Scientist: A phenylalanine on the target, a P27 family phage terminase small subunit from Bacillaceae, touches four side chains from two helices of this 79-residue minibinder.

The target is: MNPEIEELYEKILEQVQQLGEIRDTDKVVIERLAFNIHTAKECEQKLLNEGFILEGLHGLKEHPAVAIKNKSEAKIREGFVLLGLDFASQLKKKASDDGKDPWSDFL

The starting binder is: LAEEIVEALRAGDVEGARELMREALQDYEEAVIAYLKVMPLVHEALREPEEVSPEQLRSMINFYANFQRSLMDFLSRNQ

What surrounds that ring?

Colleague: That is target Phe80, met by binder Val32 and Tyr35 from helix 3 and Leu71 and Met72 from helix 4. Nothing here is measured: both the structures and the effects on binding are computed.

Scientist: What happens if the binder changes Leu36 to Tyr in helix 3 and Phe74 to Val in helix 4?

Colleague: That is a large predicted loss, with no reliable placement on the target. Leu36 sits against target Ile12, Gln15 and Leu85, whereas Phe74 only grazes the target. Tyrosine may be too bulky there, though losing Phe74 could also weaken the fold.

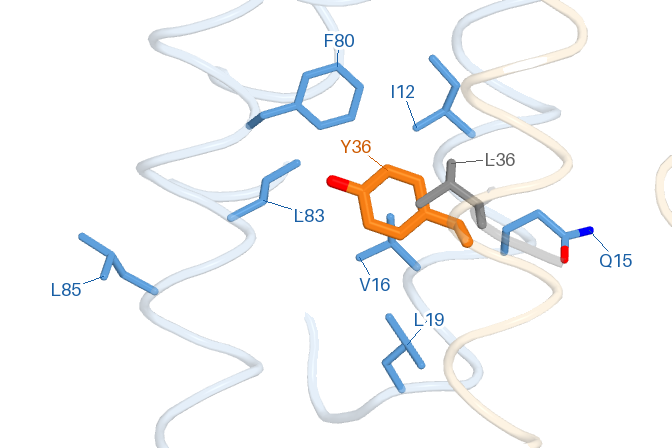
Leu36 to Tyr, with the old side chain gray, the new one orange, and target residues including Ile12, Gln15 and Leu85 blue. These views use one predicted model apiece and draw its polar contacts as dashes; the description keeps to bonds found in a majority of the models.

Scientist: And Met39 to Ile in helix 3, with Gln68 to His in helix 4?

Colleague: This mutant scores above the start and becomes the current lead. Ile39 keeps target Leu19 and Gln90 but drops Leu85. His68 still lies against target Asp86 and Phe87, without glutamine's backbone hydrogen bond, and binder Tyr64 reaches target Gln90. Stiffer side chains may help, but neither mutation earns the credit alone.

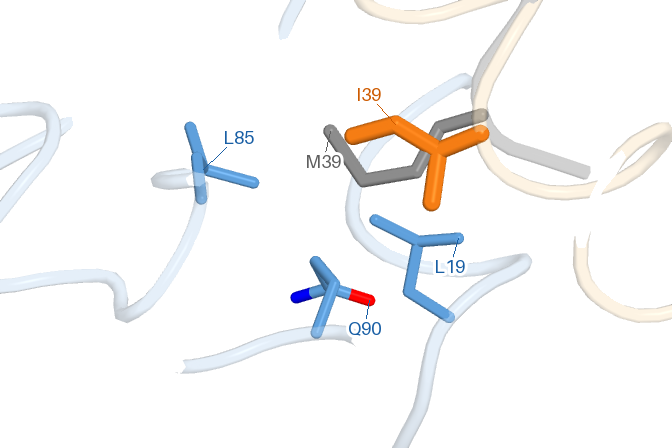
Met39 to Ile beside target Leu19, Leu85 and Gln90.

Scientist: What about Met72 to Asp and Leu75 to Tyr, both in helix 4?

Colleague: The pair is predicted to be harmful. Asp72 forms a salt bridge with target Arg77 but gives up methionine's contact with target Phe80, while Tyr75 packs toward target Glu73 instead of Arg77. A charge pair apparently cannot replace the lost packing.

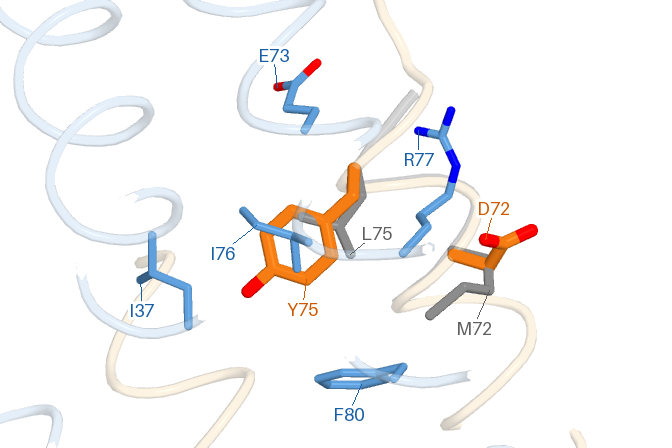
Met72 to Asp and Leu75 to Tyr near target Glu73, Arg77 and Phe80.

Scientist: Suppose we take Tyr28 to Pro, at the start of helix 3, and His68 to Phe.

Colleague: That scores below the current lead. Tyr28 rests on target Ala40, Lys41, Glu44 and Glu73 and hydrogen-bonds to Lys69 and Glu73; proline retains only Lys41. Phe68 keeps histidine's partners, so the missing tyrosine is the likelier cause.

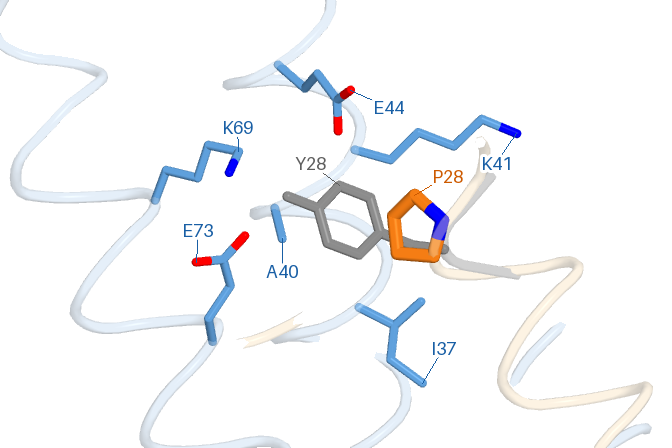
Tyr28 to Pro among target Lys41, Glu44, Lys69 and Glu73.

Scientist: How about Val32 to Tyr, with Asn78 to Asp in the tail?

Colleague: The predicted loss is large, and the binder has no dependable docking position. Val32 fits against target Ile37 and Phe80, where a big ring probably lacks room. Asn78 hardly meets the target, but its mutation may contribute.

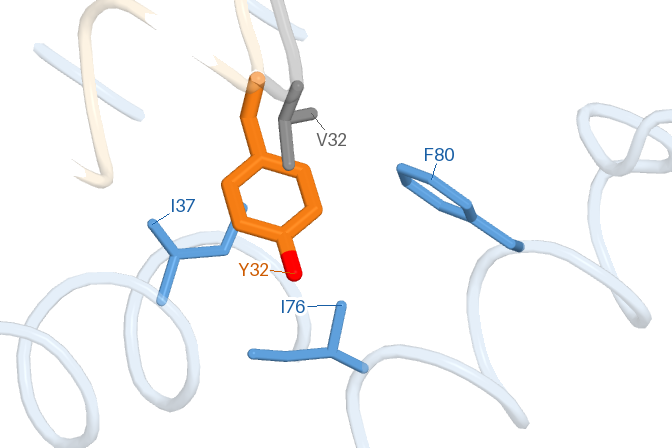
Val32 to Tyr beside target Ile37, Ile76 and Phe80.

Scientist: And Glu23 to Arg in helix 2, paired with Tyr28 to Pro?

Colleague: It is a predicted loss. Position 23 has no lasting target contact either way, and proline again keeps only target Lys41. This strengthens the case for Tyr28, since a new salt bridge from binder Glu29 to target Lys41 rescues neither proline mutant.

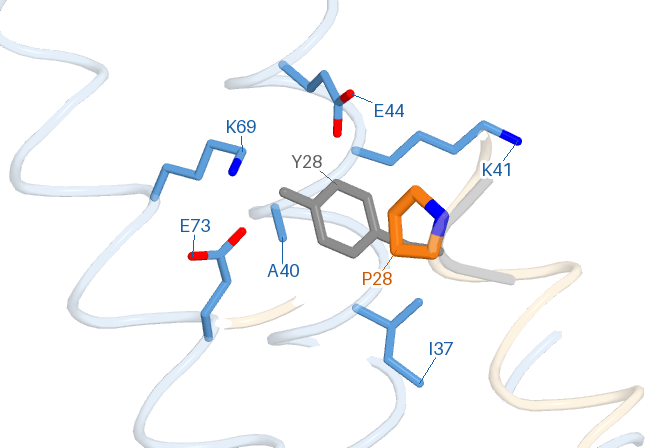
Tyr28 to Pro near target Ala40, Lys41 and Glu73.

Scientist: Late in helix 3, what do His43 to Trp and Arg47 to Leu do?

Colleague: They are predicted to be harmless, but bring no gain and are not kept. Trp43 preserves a hydrogen bond to target Gln90 and reaches target Lys94 and Trp103, while Leu47 removes a positive charge near that lysine. The contacts don't explain why no benefit follows.

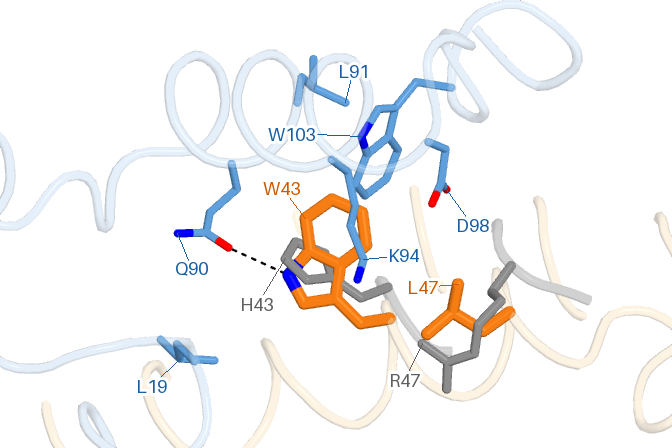
His43 to Trp and Arg47 to Leu near target Gln90, Lys94 and Trp103.

Scientist: What if Glu29 to Gln, Tyr35 to Arg, Arg47 to Gln and His68 to Tyr come together?

Colleague: The mutant scores far below the current lead, with no trustworthy complex. Beforehand, Glu29 touches target Leu8, and Tyr35 covers target Phe80 while hydrogen-bonding to the target's Leu85 backbone. A charge on that nonpolar patch is a plausible cause, but all four mutations remain suspects.

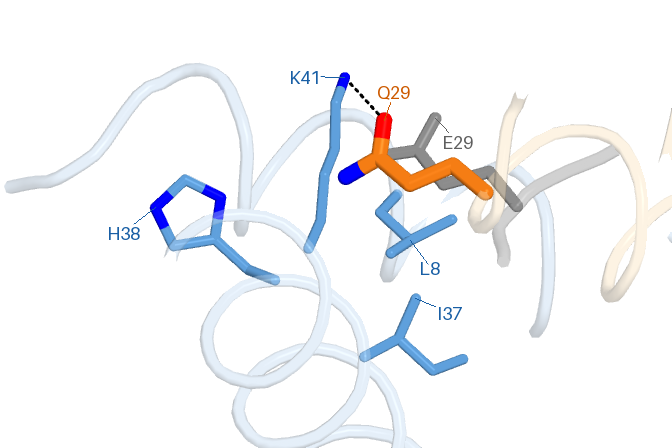
Glu29 to Gln near target Leu8, Ile37 and Lys41.

Scientist: And Ile61 to Val in helix 4, with Gln79 to Arg at the chain's end?

Colleague: The prediction is about unchanged, so the current lead stays. The smaller valine still meets target Phe87 and also touches Trp103. Position 79 has no steady partner before or after.

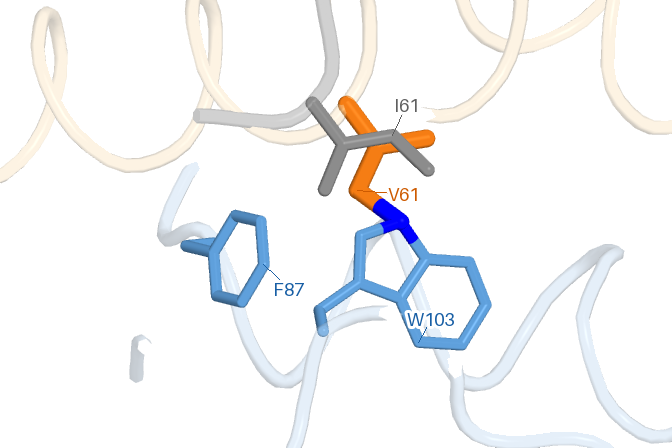
Ile61 to Val beside target Phe87 and Trp103.

Scientist: What comes of Tyr35 to Gly in helix 3 and Tyr64 to Pro in helix 4?

Colleague: A large predicted loss, and the binder shifts position. Gly35 loses the hydrogen bond to target Leu85 and most contact with Phe80; Pro64 leaves target Phe87 and Gln90. Both replacements also tend to destabilize helices, so packing and fold may suffer together.

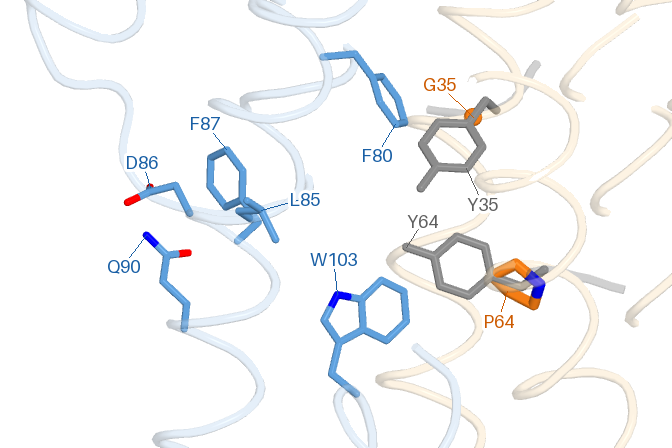
Tyr35 to Gly and Tyr64 to Pro near target Phe80, Leu85 and Phe87.

Scientist: What about Pro40 to Val in helix 3 and Ala65 to Gly in helix 4?

Colleague: Together they are predicted to be helpful, and both join the current lead. Proline touches only target Leu19, whereas valine adds Gln15 and Gln18 and may regularize the helix. That seems to outweigh Gly65's weaker contact with target Phe87, though neither mutation is seen alone.

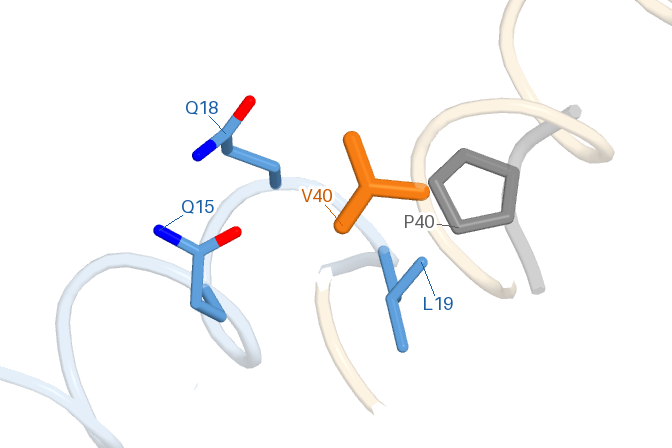
Pro40 to Val beside target Gln15, Gln18 and Leu19.

Scientist: Now take Lys37 to Thr, Val42 to Arg and Leu46 to Ile along helix 3, plus Asn78 to Asp.

Colleague: That set is predicted to be harmful. Thr37 nearly loses target Gln15, and positions 42 and 46 both leave target Trp103, although Arg42 hydrogen-bonds to the target's Gln90 backbone. Asp78 pairs with target Lys69 but approaches the target's negative Glu73. The polar gains seem not to repay the lost packing.

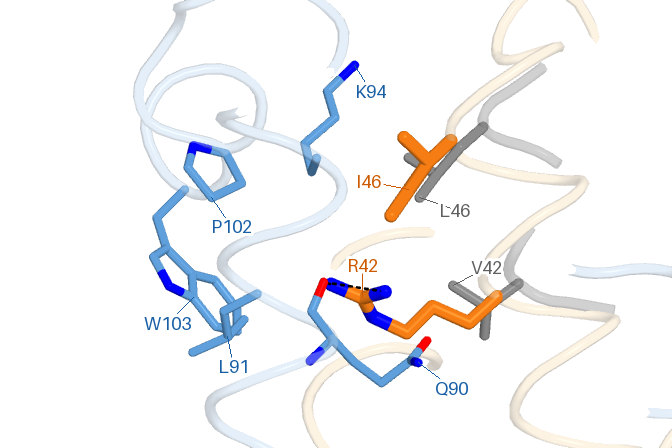
Val42 to Arg and Leu46 to Ile near target Gln90, Lys94 and Trp103.

Scientist: And Ile33 to Leu with Leu46 to Ile, in the same helix?

Colleague: They are predicted to be neutral and are not carried forward. Leu33 keeps target Leu8 and Lys11 but loses Ile12. Ile46 exchanges target Lys94 for Pro102, this time retaining Trp103. Similar side chains appear to make an even trade.

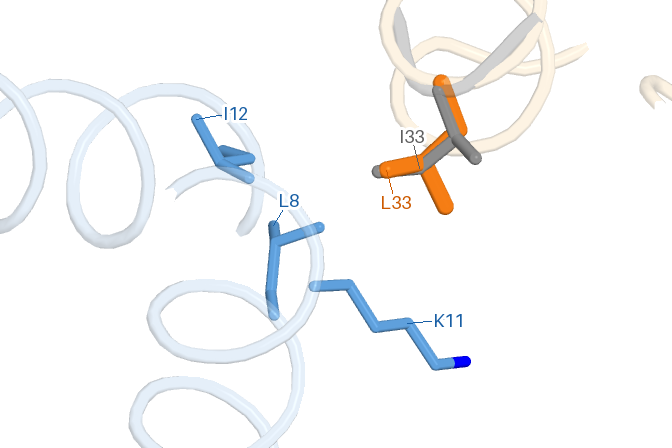
Ile33 to Leu beside target Leu8, Lys11 and Ile12.

Scientist: How do His43 to Gln and Tyr64 to Phe fare?

Colleague: They give a predicted gain, and this mutant becomes the current lead. Gln43 keeps histidine's contacts with target Leu19 and Gln90 and adds a hydrogen bond to the latter's backbone. Phe64 stays on target Phe87 and Gln90, losing Trp103 and a bond to the Leu85 backbone. Glutamine's flexible amide may suit the site, but the gain belongs to the pair.

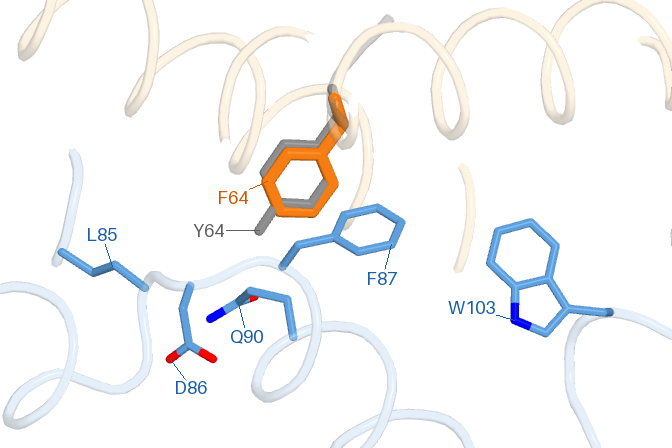
Tyr64 to Phe near target Leu85, Phe87, Gln90 and Trp103.

Scientist: What about Tyr28 to Leu, Gln43 to Thr, Phe64 to Met and Gln79 to Asp?

Colleague: These are predicted to be very harmful. Leu28 touches only target Ile37, abandoning tyrosine's network. Thr43 swaps its bonds to target Gln90 for one to Lys94, Met64 trades target Gln90 for Trp103, and Asp79 loses a bond to the target's Asn70 backbone. Several losses probably add up.

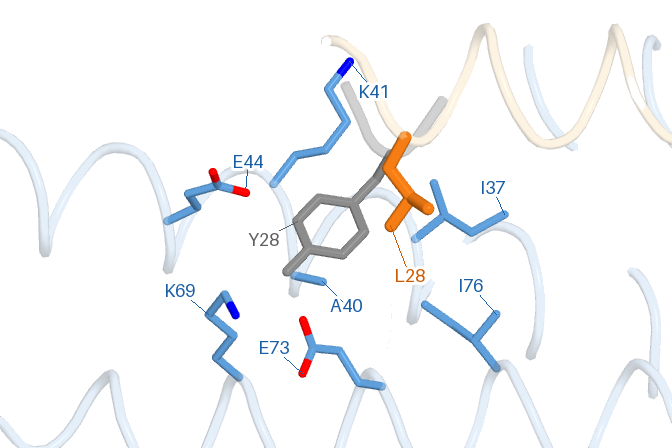
Tyr28 to Leu near target Ile37, Glu44 and Glu73.

Scientist: And Glu30 to Asp in helix 3, with Glu48 to His in the following loop?

Colleague: The mutant scores about level with the current lead, which stays. Neither position holds a target contact with either side chain.

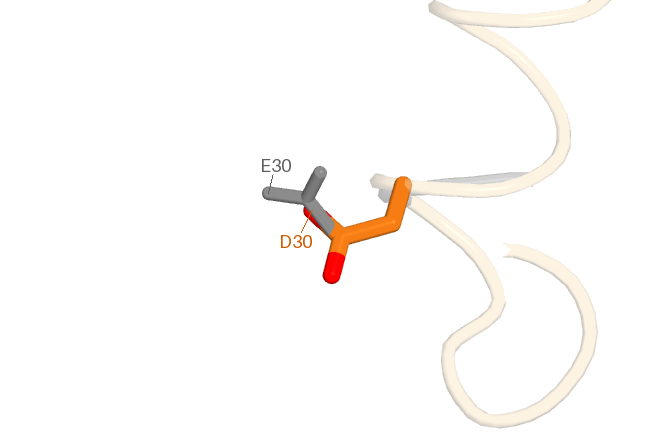
Glu30 to Asp, with no target residue close enough to draw.

Scientist: What of Ala2 to Gly in helix 1, Glu19 to Arg in helix 2, and Glu51 to Arg and Val52 to Tyr in a loop?

Colleague: This scores above the current lead and replaces it. None of these positions steadily touches the target, before or after. Binder Tyr28 regains a hydrogen bond to target Lys69 and binder Leu57 leaves target Phe106, but the contacts offer no clear explanation.

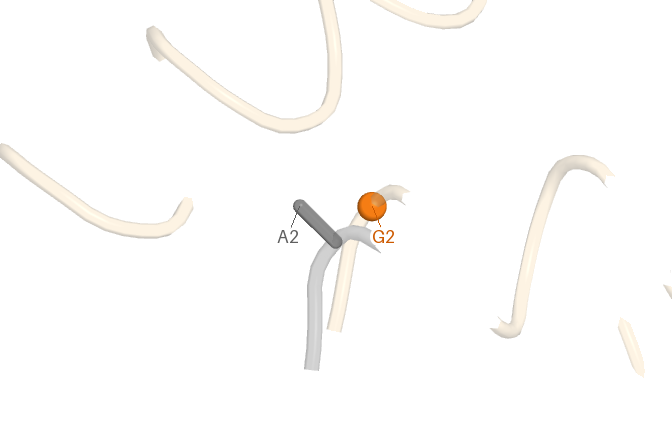
Ala2 to Gly, with no target residue near enough to show.

Scientist: In helix 4, what follows from Phe64 to Tyr and Leu71 to Asn?

Colleague: A large loss is predicted. Tyr64 keeps the ring's partners and bonds to the target's Asp86 backbone, while polar Asn71 scarcely reaches target Phe80, which leucine covers. Earlier leads tolerate Tyr64, so losing Leu71 is probably the greater cost.

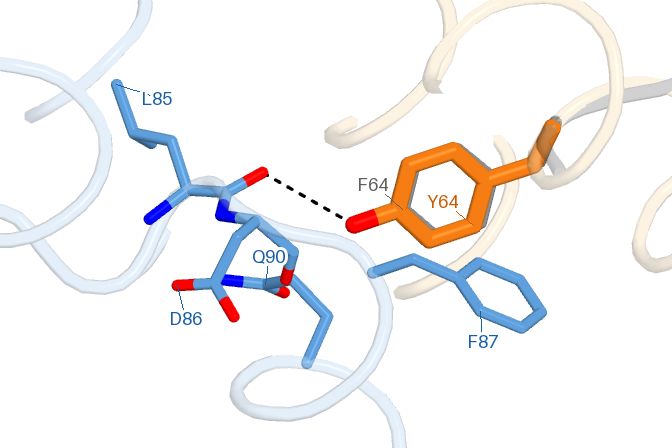
Phe64 to Tyr beside target Asp86, Phe87 and Gln90.

Scientist: And Gln26 to Glu in helix 2, with Val40 to Arg?

Colleague: That scores below the current lead. Position 26 loses a faint contact with target Glu44. Arg40 keeps target Gln18 and Leu19 and adds a hydrogen bond to the former, but binder Ile33 leaves target Leu8 and binder Gln43 loses its bond to the target's Gln90 backbone. The long arginine may nudge the helix, though Glu26 could contribute.

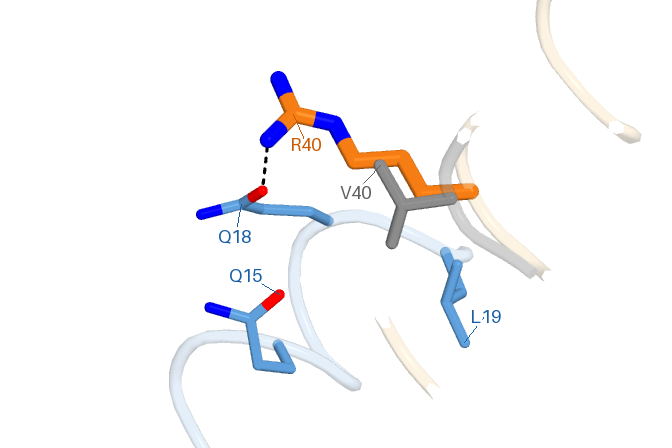
Val40 to Arg beside target Gln15, Gln18 and Leu19.

Scientist: Which design is best overall?

Colleague: The current lead, which scores far above the start. It carries Met39 to Ile, Gln68 to His, Pro40 to Val, Ala65 to Gly, His43 to Gln, Tyr64 to Phe, Ala2 to Gly, Glu19 to Arg, Glu51 to Arg and Val52 to Tyr.

Its sequence is: LGEEIVEALRAGDVEGARRLMREALQDYEEAVIAYLKVIVLVQEALREPERYSPEQLRSMINFFGNFHRSLMDFLSRNQ

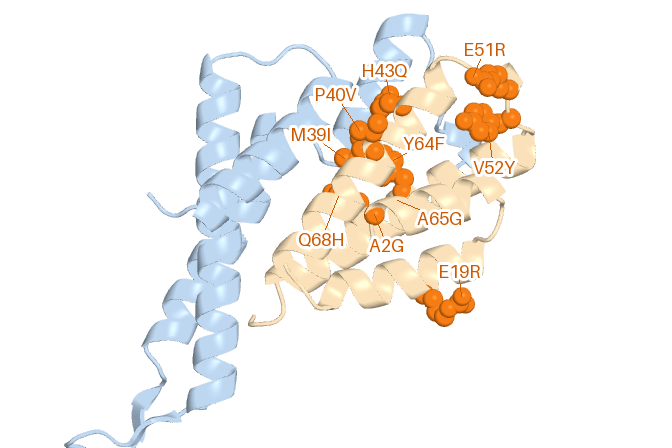
The final complex, with the target pale blue, the binder pale orange, and side chains that differ from the start as orange spheres.

Scientist: So what does this target want from a binder?

Colleague: The predictions favor a closely fitted, mostly nonpolar face on helices 3 and 4. Binder Val32, Tyr35, Leu71 and Met72 surround target Phe80; binder Leu36, Ile39 and Val40 cover the patch around target Ile12, Leu19 and Leu85; and an aromatic ring at binder position 64, flanked by Ile61 and His68, meets target Phe87. Hydrogen bonds anchor both ends, from binder Tyr28 to target Glu44, Lys69 and Glu73, and from binder Gln43 to target Gln90.

Because the mutations come in groups, lessons about single positions are inferences. Still, the predictions favor keeping the binder's Tyr28 and Tyr35, and avoiding bulky rings at 32 and 36, proline at 64, arginine at 40 and 42, and small polar residues at 71 and 72. They do not favor giving up packing for a new salt bridge or hydrogen bond.